Student: An isoleucine on a strand of the target lies against a cluster of hydrophobic binder side chains. The target is a DUF2703 domain-containing protein from the Terrabacteria group, and the binder is a 116-residue nanobody.

Target sequence: MEITFLYFEDCPSHEEALDRLREVLQEEGIESSIEMIRVETVEQAQDHCFVGSPTILVDGQDIISPSAGTRYGLACRVYALEDGRISPLPSREMIRRALRSALDHAHE

Starting nanobody: QLQLVESGGGLVQAGGSLRLSCTASGSVYLEGWFRQGPGKEREFVAVIFTFDGSTYYVDSVKGRFTISRDNAKNTLYLQMNSLKSEDTAVYYCAANTLRDFEEMYWGKGTRVTVSS

How do the two meet?

Tutor: That isoleucine is target I86, and binder L30, F34, F44, V47 and M104 gather around it, numbered sequentially rather than by an antibody scheme. Binder F49 and Y56 face the target's C76 to V78 loop, while binder F101 and E102 reach the helix carrying S13, E16 and R20. All structures and outcomes here come from computed predictions of the interface, not from measured affinities. Each variant is compared with the parent sequence, meaning the best design so far.

Student: What does Y56A do to the nanobody?

Tutor: Its predicted effect is negative. The tyrosine hydrogen bonds to the backbone of target C76 and rests against V78. Alanine has neither the ring nor the hydroxyl, which plausibly accounts for the loss, but its position is too uncertain to describe new contacts. Y56 stays.

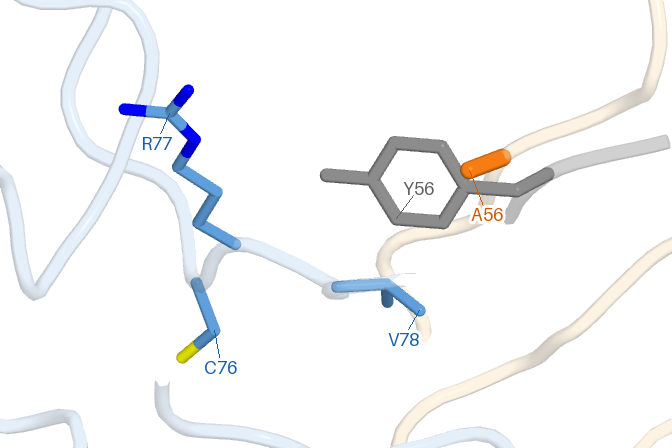
Y56A beside target C76, R77 and V78, with the old side chain in gray, the new one in orange and the target's residues in blue. Here and below, any dashes link polar atoms that lie close in one sampled model; the discussion ignores those that don't recur across predictions.

Student: How does Y29F compare?

Tutor: The predicted effect is neutral. Either ring lies against target P12 and P88, so the hydroxyl seems dispensable in this parent sequence, which remains as it is.

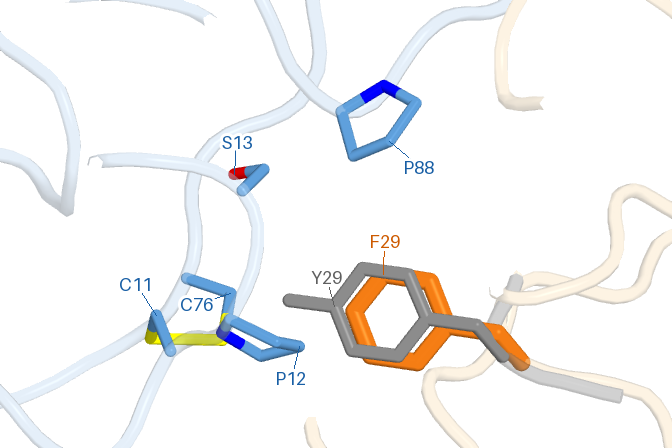
Y29F with target P12, S13 and P88.

Student: And the opposite exchange elsewhere, F49Y?

Tutor: Affinity is expected to stay about the same. Tyrosine keeps the phenylalanine's contacts with target C76, R77, V78 and P88 and adds a hydrogen bond to the R77 backbone, while binder L30 loses touch with P88. An extra hydrogen bond need not bring a net gain, and F49 is retained.

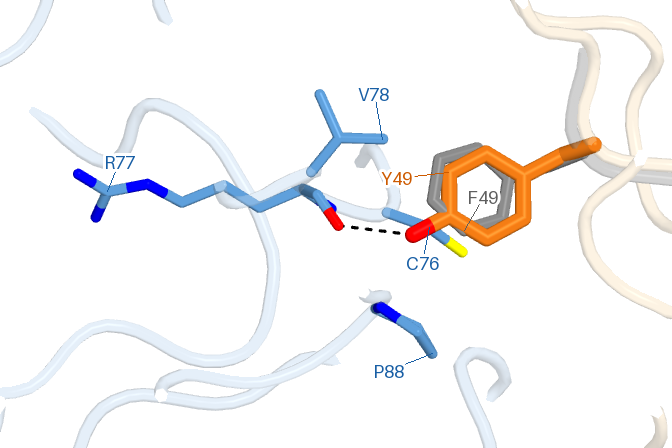
F49Y among target C76, R77, V78 and P88.

Student: What happens with F101L?

Tutor: This substitution is expected to enhance affinity greatly. Leucine still meets target S13, E16 and L89, but gives up the phenylalanine's contact with P88. Meanwhile binder Y29 gains contact and a hydrogen bond with target S13, and binder L30 reaches target V78. The smaller side chain may fit better beside the helix and let its neighbors settle closer. This variant becomes the parent sequence.

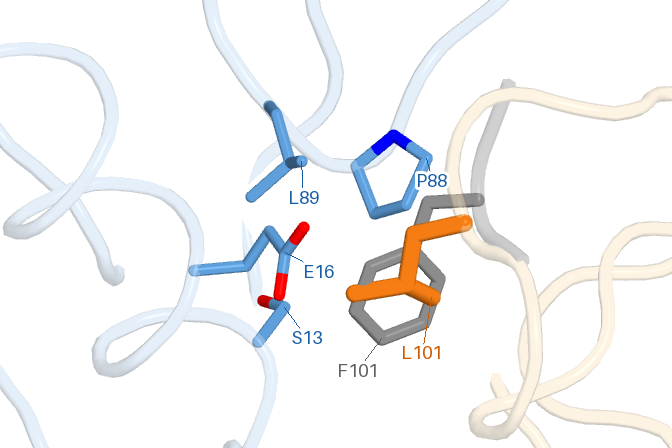
F101L near target S13, E16, P88 and L89.

Student: With that leucine in place, what about N96I?

Tutor: By the model, binding is about as likely as before. Asparagine only grazes target I86 and P88, and isoleucine is similarly peripheral, brushing S87 as well. Binder Y29 loses its hydrogen bond to target S13, and binder L30 parts from target I86 and S87. The parent sequence is unchanged.

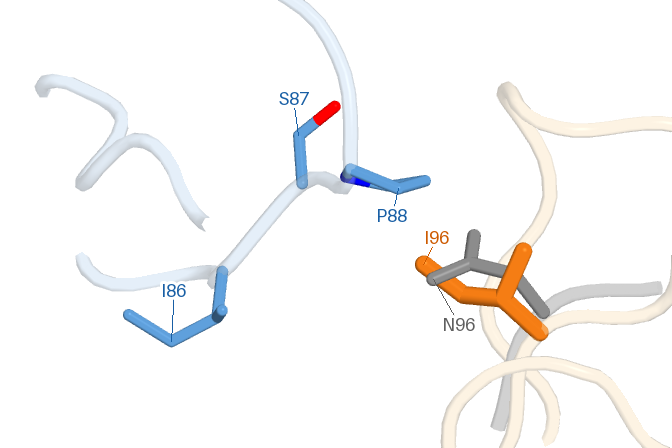
N96I alongside target I86, S87 and P88.

Student: D52K reverses a charge. How does it fare?

Tutor: It is expected to reduce affinity. The aspartate sits against target C76 and hydrogen bonds to its backbone. Lysine instead reaches target F8 and D10, forming a salt bridge with D10. That pairing apparently fails to repay the lost hold on the loop, perhaps because water competes well for surface charges. The aspartate stays.

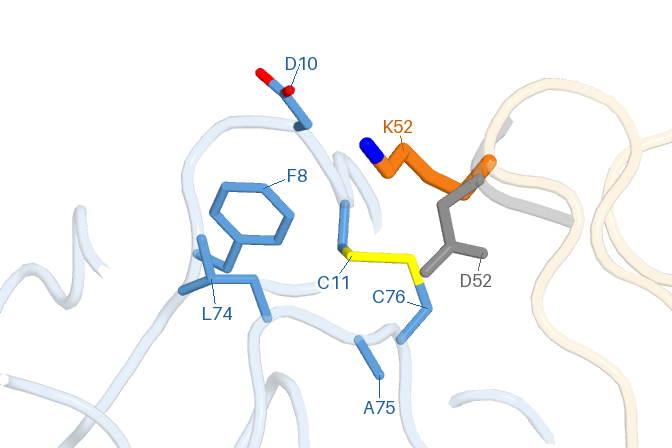
D52K with target F8, D10, A75 and C76.

Student: What comes of F51V?

Tutor: The predicted effect is positive. In the parent sequence the phenylalanine leans on target P12, whereas valine only skims D10 and C76. The contacts do not really explain the gain, though a bulky ring may be awkward to accommodate here. F51V is carried forward with F101L.

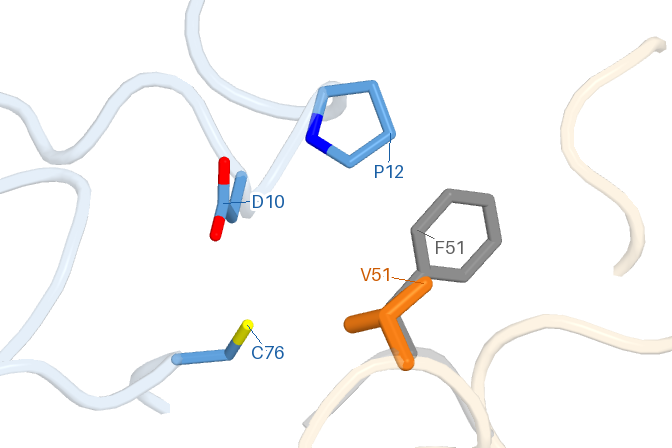
F51V near target D10, P12 and C76.

Student: And N96I on this parent sequence?

Tutor: Now the variant is more likely to bind, by the model. Asparagine makes only glancing contact with target P88, and isoleucine lightly meets I86, S87 and P88. Binder F34 gains contact with target R85, while binder L30 leaves I86 and S87, and binder D52 keeps just its hydrogen bond to target C76. These shifts offer no clear cause. Since F51V is the only difference between the two backgrounds, the value of isoleucine appears to depend on it. N96I joins the parent sequence.

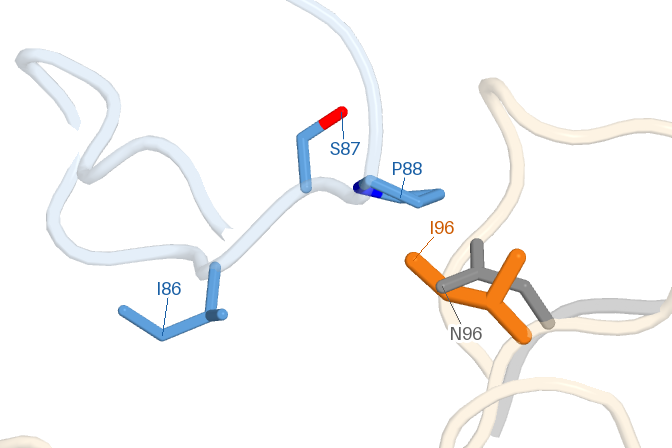
N96I shown with target I86, S87 and P88.

Student: What is the prediction for F49Q?

Tutor: A strongly negative effect. The phenylalanine spans target C76, R77, V78 and P88, but glutamine touches only C76. New contacts from binder L30 to target I86 and S87, and from binder V51 to target C76, do not make up for it. A flexible polar chain seems a poor replacement for a broad ring lying between two target loops, so F49 remains.

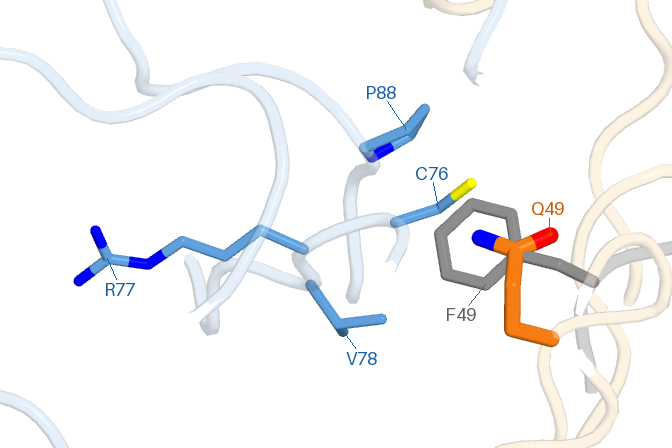
F49Q beside target C76, R77, V78 and P88.

Student: Back at binder position 52, how does D52L do?

Tutor: Little change in affinity is expected. Leucine trades the hydrogen bond to target C76 for hydrophobic contact with F8 and A75. Binder S54 now bonds to the C76 backbone, and binder V51 meets target D10. That compensation may be why leucine is tolerated where lysine is not, but the parent sequence keeps D52.

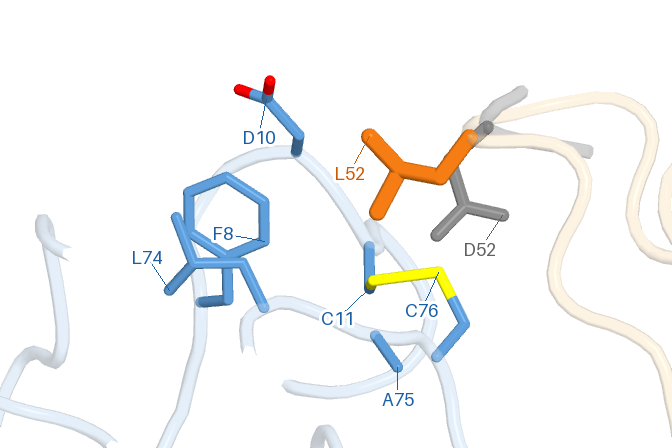
D52L near target F8, D10, A75 and C76.

Student: What about Y56D?

Tutor: The model makes this variant less likely to bind. Aspartate still touches target V78 but loses the tyrosine's hydrogen bond to C76. Binder S54 again bonds to that backbone, this time without rescuing the result. Binder L30 shifts from target V78 to I86, binder V47 picks up V78, and binder E102 loses its close packing with target R20. The short, charged side chain probably suits this nonpolar spot less than a ring does, and it is not adopted.

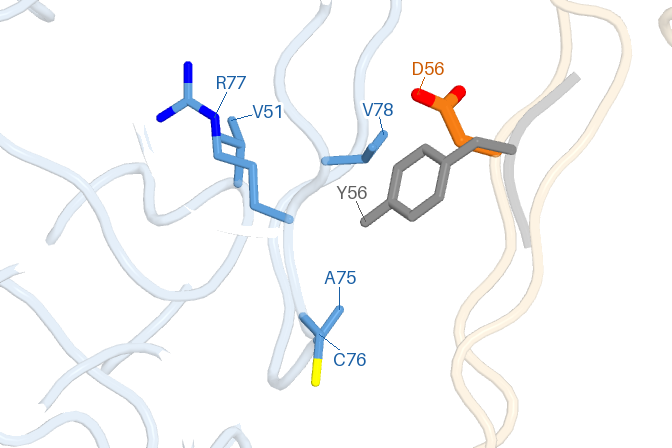
Y56D with target A75, C76, R77 and V78.

Student: Does M104I change anything?

Tutor: Its predicted effect is negligible. Isoleucine lies against target R85 as methionine does. Binder F34 loses contact with R85 and binder E102 loses its backbone hydrogen bond there, while binder D52 sits closer to target C76. With no net gain, methionine stays.

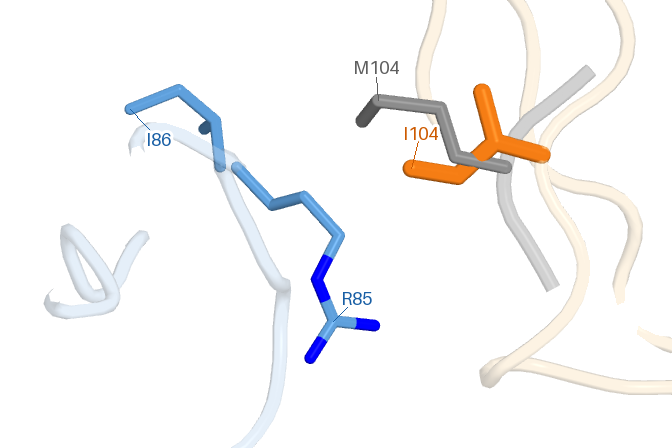
M104I next to target R85 and I86.

Student: How does Y56E turn out?

Tutor: It is expected to lower affinity. Glutamate keeps contact with target V78, and binder L30 regains target I86, but the hydrogen bond to C76 is gone. A carboxylate cannot donate a hydrogen bond as a hydroxyl can, and it offers no ring. Alanine, aspartate and glutamate all remove both features, so they do not tell us which matters more. Tyrosine is kept.

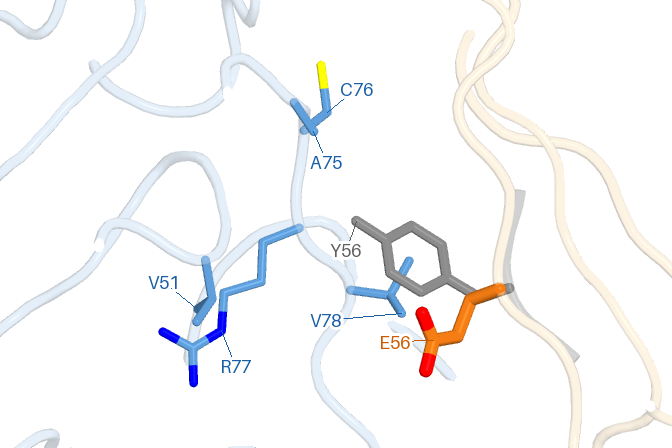
Y56E beside target A75, C76, R77 and V78.

Student: And M104Q?

Tutor: The variant is about as likely to bind as the parent sequence, by the model. Methionine rests on target R85, whereas glutamine only brushes R85 and I86, and binder F34 also loses R85. This suggests that binder position 104 contributes little. The substitution is left out.

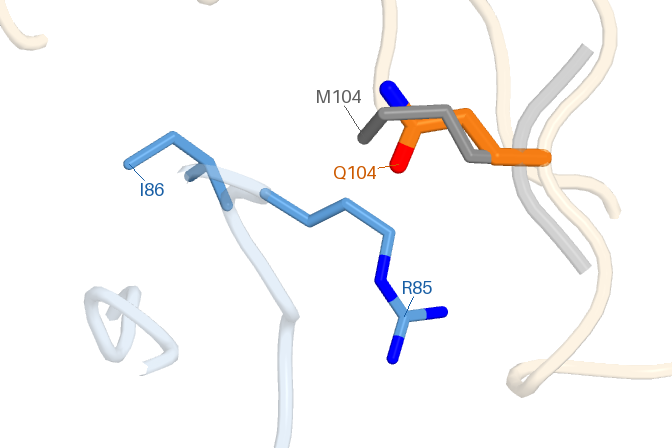
M104Q with target R85 and I86.

Student: V47I adds a single carbon. What follows?

Tutor: A large reduction in affinity is expected. Valine contacts target I86, and isoleucine keeps that contact and extends to V78. However, binder L30 loses V78 and binder F34 loses target R85. The extra bulk may crowd a closely fitted cluster, although the contacts alone hardly explain so large an effect. V47 stays.

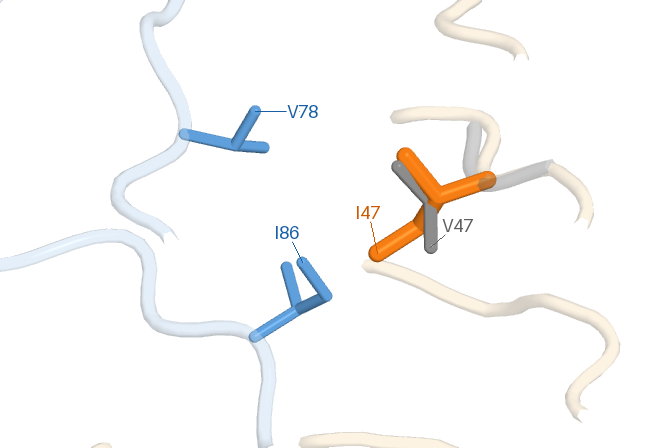
V47I near target V78 and I86.

Student: What does F49R do?

Tutor: By the model, it makes the nanobody far less likely to bind. The arginine cannot be placed reliably, so its contacts are unknown. It removes the ring that covers target C76, R77, V78 and P88, and a positive charge may be unwelcome on a largely nonpolar patch beside R77. The parent sequence stands.

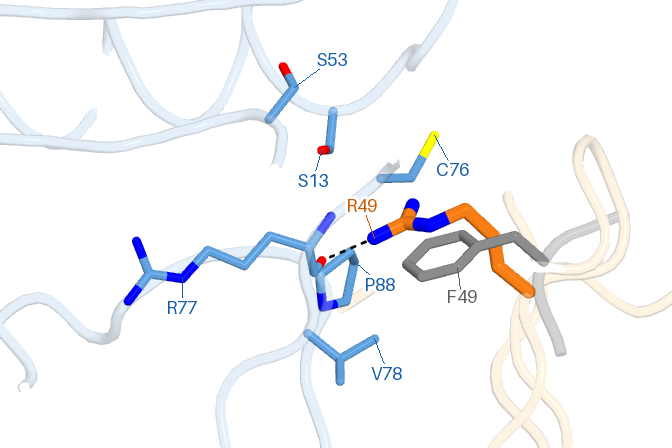
F49R with target C76, R77, V78 and P88.

Student: How about Y29E?

Tutor: The predicted effect is strongly negative. Tyrosine covers target P12, S13 and P88, while glutamate retains only P12. Aromatic rings stack well against prolines, and phenylalanine is tolerated here in the starting design, so the ring is probably what counts. Y29 is retained.

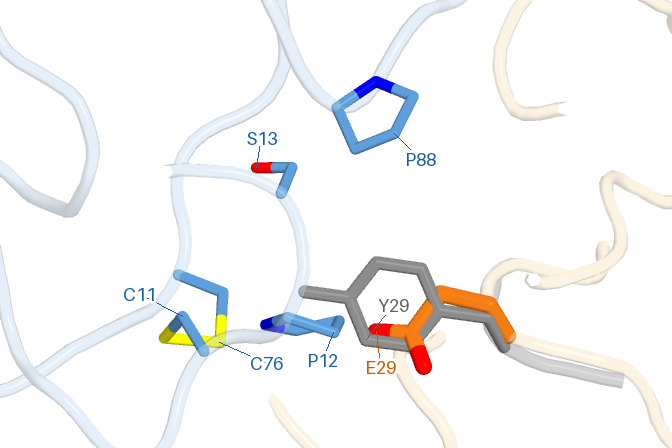
Y29E alongside target P12, S13 and P88.

Student: And F49V?

Tutor: That substitution is expected to reduce affinity. Valine holds on to target C76 but loses R77, V78 and P88. Elsewhere binder L30, D52 and L101 gain contacts with target S87, C76 and P88 respectively, and binder E102 lies less closely against target R20. The penalty is milder than for glutamine or arginine, which suggests that hydrophobicity helps but cannot replace the reach of a ring. F49 stays.

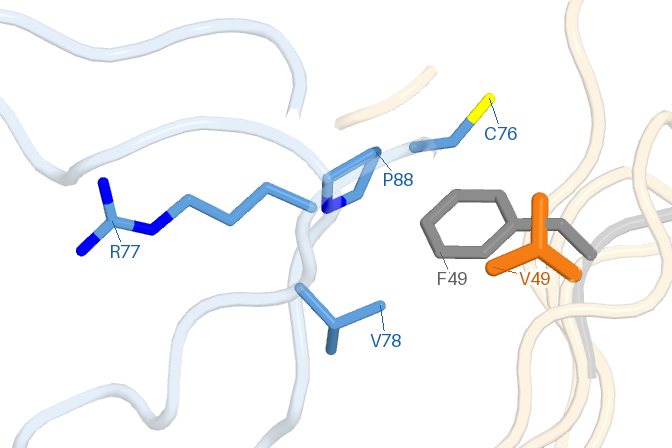
F49V among target C76, R77, V78 and P88.

Student: Which design ranks highest overall?

Tutor: F51V+N96I+F101L, which by the model is far more likely to bind than the starting nanobody and has a confidently predicted interface.

Its sequence: QLQLVESGGGLVQAGGSLRLSCTASGSVYLEGWFRQGPGKEREFVAVIFTVDGSTYYVDSVKGRFTISRDNAKNTLYLQMNSLKSEDTAVYYCAAITLRDLEEMYWGKGTRVTVSS

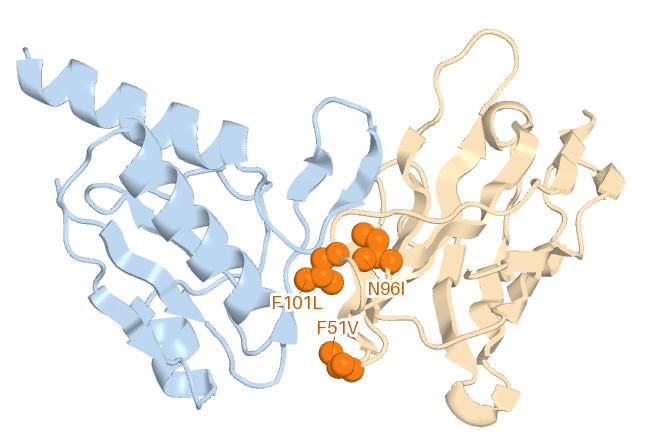
The whole complex, with the target in pale blue, the binder in pale orange and the side chains of F51V+N96I+F101L as orange spheres.

Student: So what does this target want from a binder?

Tutor: The predictions favor aromatic rings at binder position 49, across target C76 to V78 and P88, and at position 29, against target P12 and P88. Phenylalanine and tyrosine fare alike at both in the starting design. They also favor tyrosine at 56, bonded to the target's C76 backbone. Binder D52 bonds to that backbone too, though leucine is tolerated in its place.

Size matters as well as chemistry. The model prefers leucine to phenylalanine at binder position 101, valine to phenylalanine at 51, and valine to isoleucine at 47, which joins binder F34 and F44 around target I86. Isoleucine at binder position 96 helps once 51 is valine, and 104 is permissive. Binder E102 forms modelled salt bridges with target R20 and R92, but no variant tests their worth.

The predictions argue against shrinking the ring at 49 or exchanging it for glutamine or arginine, against acidic residues at 29 and 56, and against alanine at 56, lysine at 52 and added bulk at 47. Overall, they favor rings on the target's prolines and C76 loop, with compact hydrophobic side chains around them.